The target was a GIY-YIG nuclease family protein from Burkholderiales, possibly a single domain of it: MATSPVLPSGAAAQRRALIRHYKDNPPPMGVYAVRCDAAQLVCVQSSMNLPGAFNRDQFQLRMGGHPDRPLQQAWHTYGEAALRFEVLDTLKRRADATDADYRSELAALRALWHEELAP

The starting binder was an antibody Fv, numbered sequentially along each chain: VH: QVQLQESGAEVMKPGASVKISCKATGYTFTDFHIEWVKQRPGHGLEWIGEIDPEDGDTYYNEKFKGKATFTADTSSNTAYMQLSSLTSEDSAVYYCARDYLGGLYWGQGTTLTVSS VL: DIELTQSPATLSVTPGDSVSLSCRASQSVKTGLHWYQQKSHESPRLLIKYATELLSGIPSRFSGSGSGTDFTLSINSVETEDFGMYFCQQSSSKVITFGGGTKLEIK

Predicted structure:
Amino acid sequence: MATSPVLPSGAAAQRRALIRHYKDNPPPMGVYAVRCDAAQLVCVQSSMNLPGAFNRDQFQLRMGGHPDRPLQQAWHTYGEAALRFEVLDTLKRRADATDADYRSELAALRALWHEELAP
Amino acid sequence: QVQLQESGAEVMKPGASVKISCKATGYTFTDFHIEWVKQRPGHGLEWIGEIDPEDGDTYYNEKFKGKATFTADTSSNTAYMQLSSLTSEDSAVYYCARDYLGGLYWGQGTTLTVSS
Amino acid sequence: DIELTQSPATLSVTPGDSVSLSCRASQSVKTGLHWYQQKSHESPRLLIKYATELLSGIPSRFSGSGSGTDFTLSINSVETEDFGMYFCQQSSSKVITFGGGTKLEIK
Repeated sequence: MATSPVLPSGAAAQRRALIRHYKDNPPPMGVYAVRCDAAQLVCVQSSMNLPGAFNRDQFQLRMGGHPDRPLQQAWHTYGEAALRFEVLDTLKRRADATDADYRSELAALRALWHEELAP
Repeated sequence: QVQLQESGAEVMKPGASVKISCKATGYTFTDFHIEWVKQRPGHGLEWIGEIDPEDGDTYYNEKFKGKATFTADTSSNTAYMQLSSLTSEDSAVYYCARDYLGGLYWGQGTTLTVSS
Repeated sequence: DIELTQSPATLSVTPGDSVSLSCRASQSVKTGLHWYQQKSHESPRLLIKYATELLSGIPSRFSGSGSGTDFTLSINSVETEDFGMYFCQQSSSKVITFGGGTKLEIK
């Protein structure tokens, strides 16, 4: 299973690096994890826009409105610094594929990574 | 200031469908899920499910699958819940809500009355 | 689903009394338990988040305690404006659930 290049440490640094890289290209799509070791929590998600997904997750967590409720509780309990974001895999765009094709492929890829990272 | 404004009270006949709206202001509509909750006297509060306005993804409480359908219109910052095949059991107050500060921030509620 | 059981169903008191309302979860919700007040013809109002954290603007006579499965909302010296319904809600899991409520009414 393919993985993205190693990103800078820290959620803010990862976000800035992704944004800068993708300003010149369509946003990468793929599968990522949000981890909280203290809570023994790994939340696997997919997105057609990885930089946007990281930004949205961080904003939702800070405002107390993240839809993954175990993750929101972990954030509340252990704080922002206890959560880390990691790109697990990317999916390249193709000229003959639709958004629906990508969403289906991303769902399958997320399921594989979810199984792989399950305790 | 976050505000969720729901559509007005509805009176419907059994077997009909109804669409309740929830207009969001004071935040970026696509940043958060919209939750839907049913309240009847003697039955407490029941979570119906949620929608992500960004991509239209939905998740339904099993009890309400086939009864409720969520949509969202990002051009008007409005979420919708359609209730189908109405019965008297659907008579209730329906709230839209959003997670905020660790709990839910609620609309004012929409009263639905289903009577023959 | 995580079931929340509130007791008592009704609590009749005189203003000035101190009261405790119970919420019990069918499995641990850790600290992910929140308390709401609902007065007649109004939407629920968040009082306490994460078991113990009082929201800004809520009177200090309200307090919350507990973790895991057993939670308590306390009102020290009930005032006439406090009568109404009180609900607990858990956010420890993807599926939100609510308690059945406790009605606080004047004796």

All structures and effects on binding were computed with a model, not measured.

Mutant 1 combined heavy D55N with light Y50F, both in the second CDRs. Heavy D55 had no steady target contact, whereas light Y50 lay against target Q73 and H76. The complex was predicted to form far less readily, and the starting design remained the running best. No reliable pose emerged, and the loss of the heavy-chain charge could not be separated from that of the tyrosine hydroxyl.

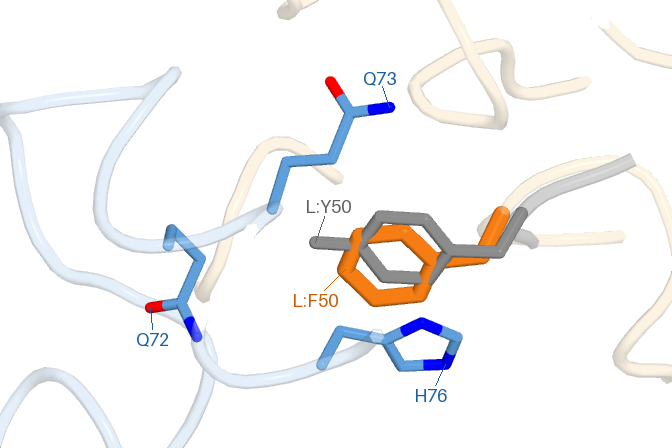
Light Y50F overlaid on the earlier pose, with the old side chain gray, the new one orange and target Q72, Q73 and H76 blue. In every panel, a dashed line is a polar contact in that particular model; the text goes by what most predictions agree on, which may be fewer bonds.

Mutant 2 carried heavy H33F and light V29A, in the first CDRs. Heavy H33 rested on target P67, and the backbone of light V29 hydrogen-bonded to target Q73. Predicted binding fell sharply, and both replacements were dropped. The binding position became uncertain. The larger ring may have crowded the proline, or alanine may have supported the light-chain loop less well.

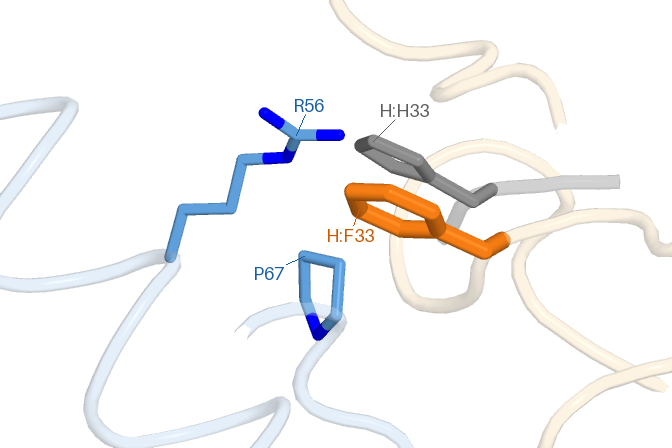
Heavy H33F overlaid on the earlier pose, with target R56 and P67.

Mutant 3, light S92D, replaced a CDR-L3 serine that hydrogen-bonded to target Q73. It ranked far below the running best as a predicted binder and was discarded. Its contacts could not be assigned, but aspartate adds charge and cannot donate a side-chain hydrogen bond, either of which might have mattered.

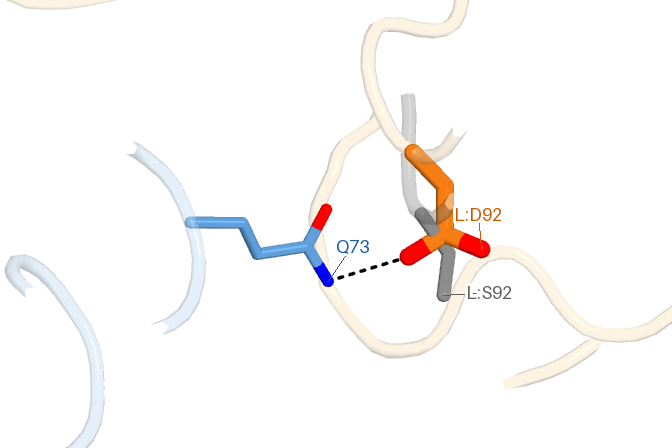
Light S92D with target Q73.

Mutant 4, light I96E, changed a CDR-L3 residue packed against target R69. The complex was expected to form much less readily, so isoleucine stayed. The model found no dependable arrangement. Target R69 already had salt bridges to heavy E35, E50 and D99, so another acid probably crowded like charges together while removing a nonpolar contact.

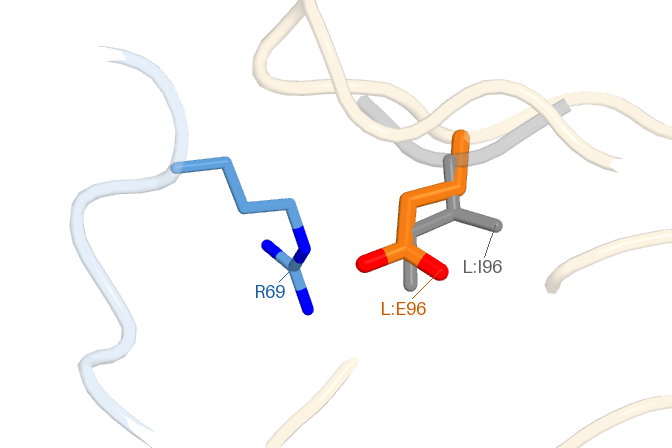
Light I96E overlaid on the earlier pose, with target R69.

Mutant 5 paired heavy F32Y with heavy D99L. F32, in CDR-H1, nestled against target F59, Q60, M63 and G65, while D99, in CDR-H3, touched target G65 and formed a salt bridge with R69. The computed effect on binding was a large decrease, and neither was kept. The pose was unresolved. A hydroxyl in a snug contact or a bulkier side chain beside the target loop could each have been responsible.

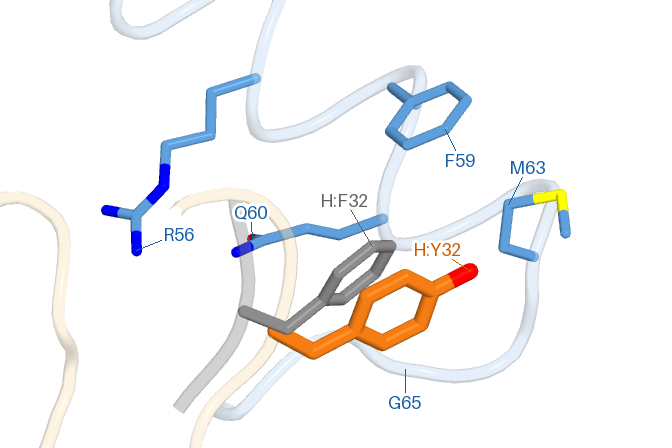
Heavy F32Y overlaid on the earlier pose, with target R56, F59, Q60, M63 and G65.

Mutant 6, light Y50T, shortened the residue lying against target Q73 and H76. The model placed it well beneath the running best, which was retained. No trustworthy complex was obtained. Threonine probably could not cover the stretch of helix reached by the aromatic ring.

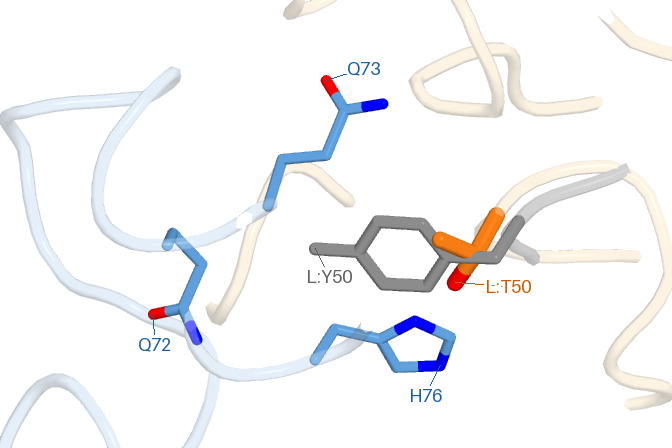
Light Y50T overlaid on the earlier pose, with target Q72, Q73 and H76.

Mutant 7, heavy D99Y, replaced the aspartate contacting target G65 and R69. Complex formation was predicted to be far less favorable, and the mutant was set aside. It could not be placed with confidence. Tyrosine gave up the salt bridge and may also have been too large to sit against the target's glycine-containing loop.

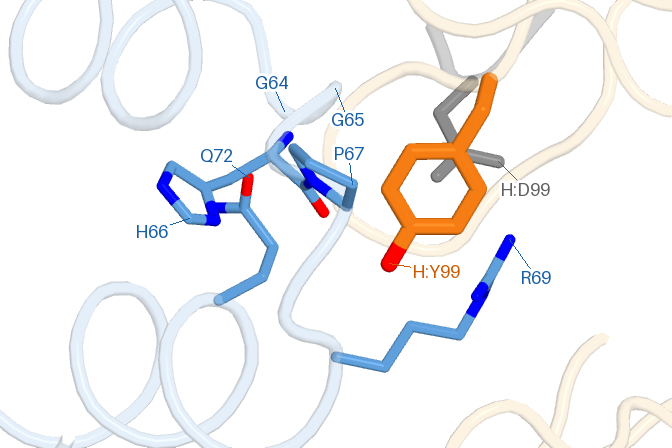
Heavy D99Y overlaid on the earlier pose, with target G64, G65, H66, P67, R69 and Q72.

Mutant 8, heavy H33V, changed the histidine resting on target P67. Predicted binding increased, and this became the running best. Valine kept the proline contact, although the salt bridge from heavy E54 to target R56 and the hydrogen bond from light S92 to target Q73 disappeared. A compact nonpolar side chain may have fitted the proline better than a ring, consistent with mutant 2, though that mutant carried a second replacement.

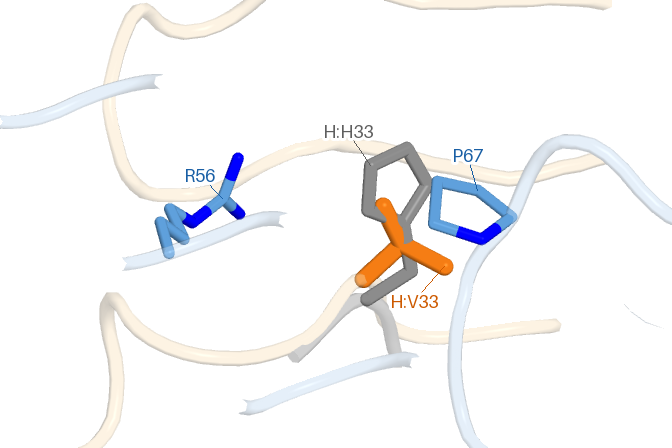
Heavy H33V with target R56 and P67.

Mutant 9, heavy L101D, altered a CDR-H3 residue whose backbone hydrogen-bonded to that of target M63. It was predicted to rank far below the running best and was not adopted. No clear pose resulted. Aspartate could in principle make the same backbone bond, so the known contact did not explain the loss.

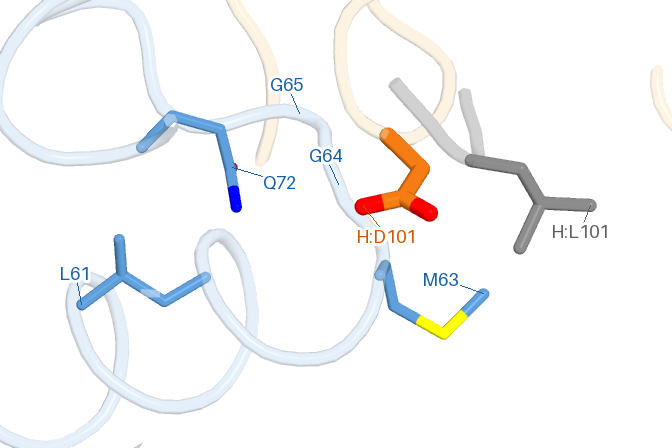
Heavy L101D overlaid on the earlier pose, with target L61, M63, G64, G65 and Q72.

Mutant 10, light S93I, replaced a CDR-L3 serine that only grazed target R69 and P70. The modelled complex formed much less readily, and serine was retained. The binder's placement was unreliable. The branched side chain may have lacked room or distorted a loop whose neighboring residues contacted target R69.

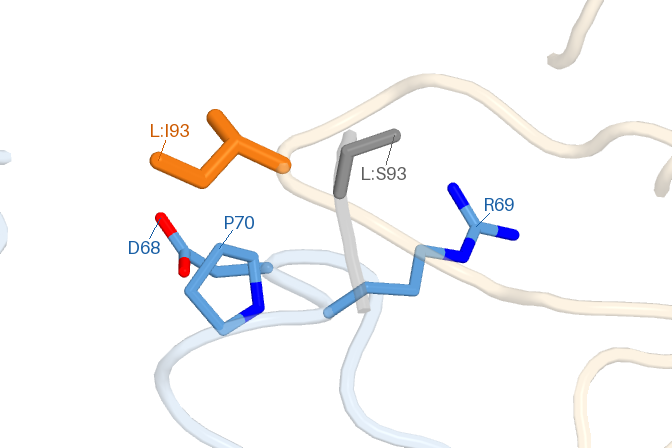
Light S93I overlaid on the earlier pose, with target D68, R69 and P70.

Mutant 11, light S91T, added a methyl group to a serine in contact with target R69. Computed binding dropped steeply, leaving the running best unchanged. New contacts could not be established, but so large a response to so small an addition suggested tight packing around the arginine.

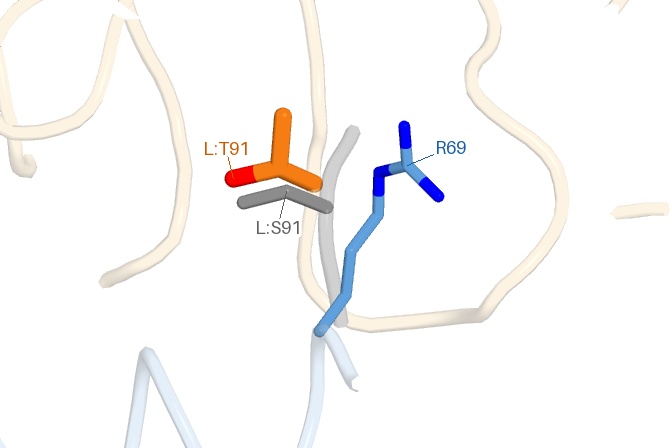
Light S91T with target R69.

Mutant 12, heavy D52Q, replaced a CDR-H2 aspartate that formed a salt bridge with target R56. Its predicted rank was below the running best, and it was rejected. Glutamine merely brushed target R56 and Q60. The heavy E54 salt bridge and light S92 hydrogen bond returned, but apparently did not make up for the lost charge pair.

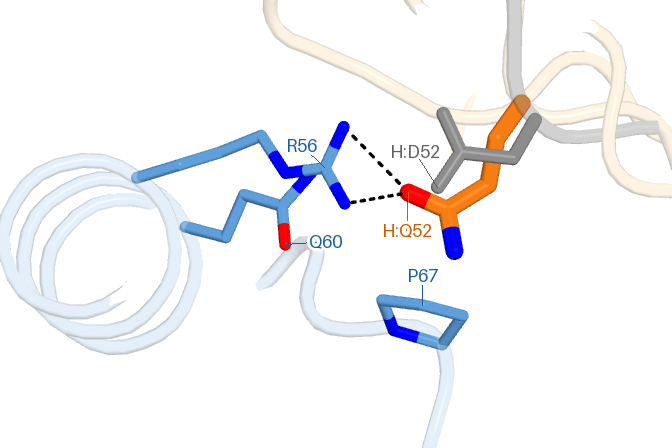
Heavy D52Q with target R56, Q60 and P67.

Mutant 13, heavy E54R, reversed the charge of a CDR-H2 residue that, in the running best, touched target R56 without a salt bridge. The complex was predicted to form more readily, and the replacement joined H33V in the running best. The new arginine packed against target R56, bringing two positive charges close. Arginines can stack, and nearby heavy D52 may have offset the repulsion, but the contacts did not clearly explain the gain.

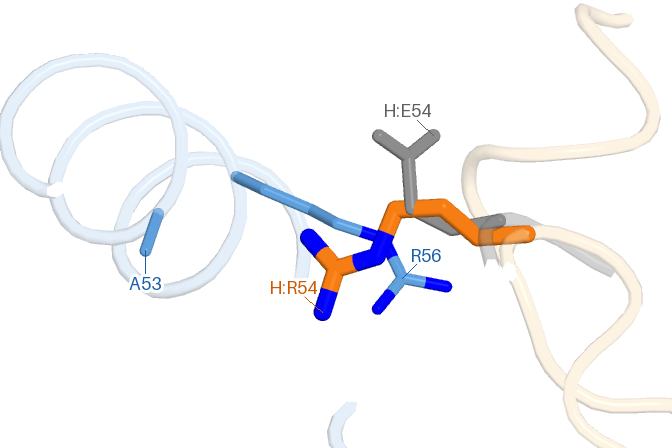
Heavy E54R with target A53 and R56.

Mutant 14 combined light E53H and light K94F. E53, in CDR-L2, touched and hydrogen-bonded to target H76. K94, in CDR-L3, made a backbone hydrogen bond to target R69, with their like charges close together. A large decrease in binding was predicted, and neither replacement was carried forward. No credible pose was found. Any relief of repulsion may have been outweighed by the phenyl ring's bulk or by losing the histidine's acidic partner.

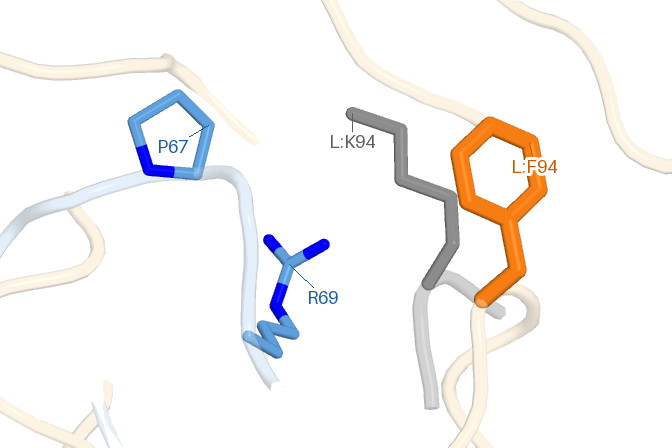
Light K94F overlaid on the earlier pose, with target P67 and R69.

Mutant 15 introduced light Y50T on the background of heavy H33V and E54R, where the tyrosine still lay against target Q73 and H76. It fell far behind the running best in predicted binding and was dropped. The pose was again undetermined, reinforcing the inference that this helix favored a large side chain.

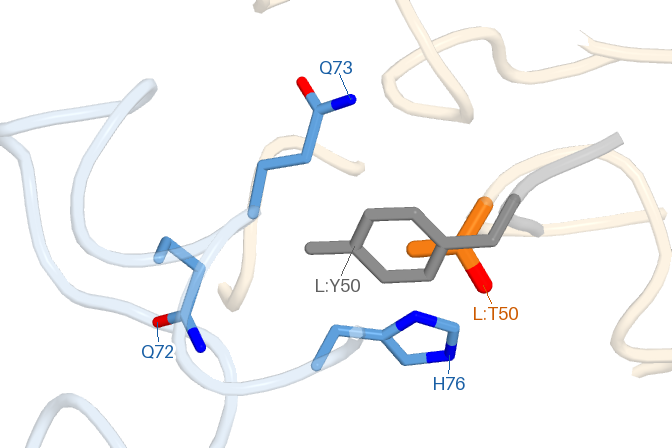
Light Y50T overlaid on the earlier pose, with target Q72, Q73 and H76.

Mutant 16 paired heavy D99T with heavy L101D. D99 touched target G65 and formed a salt bridge with R69, while L101 made backbone hydrogen bonds with target M63 and G64. The complex was expected to form more readily, and the mutant became the running best. Heavy T99 kept the G65 contact without the salt bridge, and heavy D101 kept the bond to M63. Light K30 gained a contact with target Q73 as light Y50 lost its own, and heavy D31 lost its backbone bond to target R56.

Neither replacement could be credited alone. L101D had been unfavorable by itself on an earlier background, so the pair may have worked by relocating a negative charge within CDR-H3. Threonine's tolerance also suggested that bulk, more than the missing salt bridge, had disfavored tyrosine and perhaps leucine at heavy position 99.

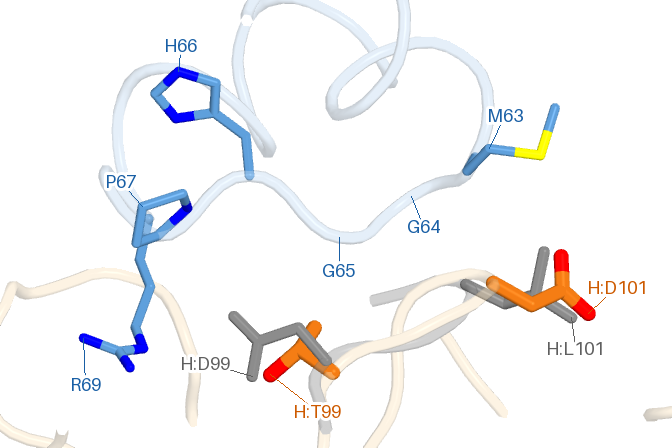
Heavy D99T and L101D with target M63, G64, G65, H66, P67 and R69.

The best design overall carried heavy H33V, E54R, D99T and L101D with an unchanged light chain. It had a confidently modelled interface and was predicted to bind far better than the starting design: VH: QVQLQESGAEVMKPGASVKISCKATGYTFTDFVIEWVKQRPGHGLEWIGEIDPRDGDTYYNEKFKGKATFTADTSSNTAYMQLSSLTSEDSAVYYCARTYDGGLYWGQGTTLTVSS VL: DIELTQSPATLSVTPGDSVSLSCRASQSVKTGLHWYQQKSHESPRLLIKYATELLSGIPSRFSGSGSGTDFTLSINSVETEDFGMYFCQQSSSKVITFGGGTKLEIK

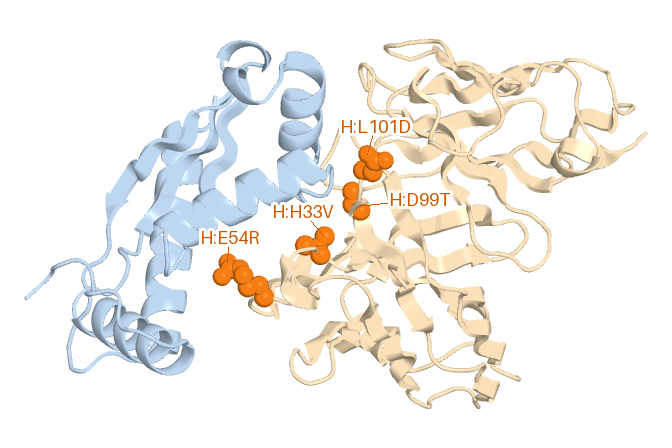
The final complex, with the target pale blue, the binder pale orange and side chains that differ from the start as orange spheres.

Overall, the predictions favored a binder spanning two helical stretches of the target and the loop between them. Target R69 was held by acidic heavy E35 and E50, with small light S91 and nonpolar light I96 alongside. Target R56 favored an acid at heavy position 52 and accepted arginine at 54. Heavy F32 covered target F59, Q60, M63 and G65, while target P67 suited a compact valine at heavy position 33. The CDR-H3 backbone bonded to target M63 and G64, with heavy T99 and D101 favored as a pair. On the other helix, target H76 met aromatic light Y50 and acidic light E53, and target Q73 hydrogen-bonded to light S92 and the light V29 backbone.

The predictions argued against enlarging light S91 or S93, placing acids at light positions 92 or 96, shrinking light Y50, neutralizing heavy D52, putting a bulky residue at heavy position 99, or introducing heavy L101D alone. Close fit appeared to matter more than adding charge pairs.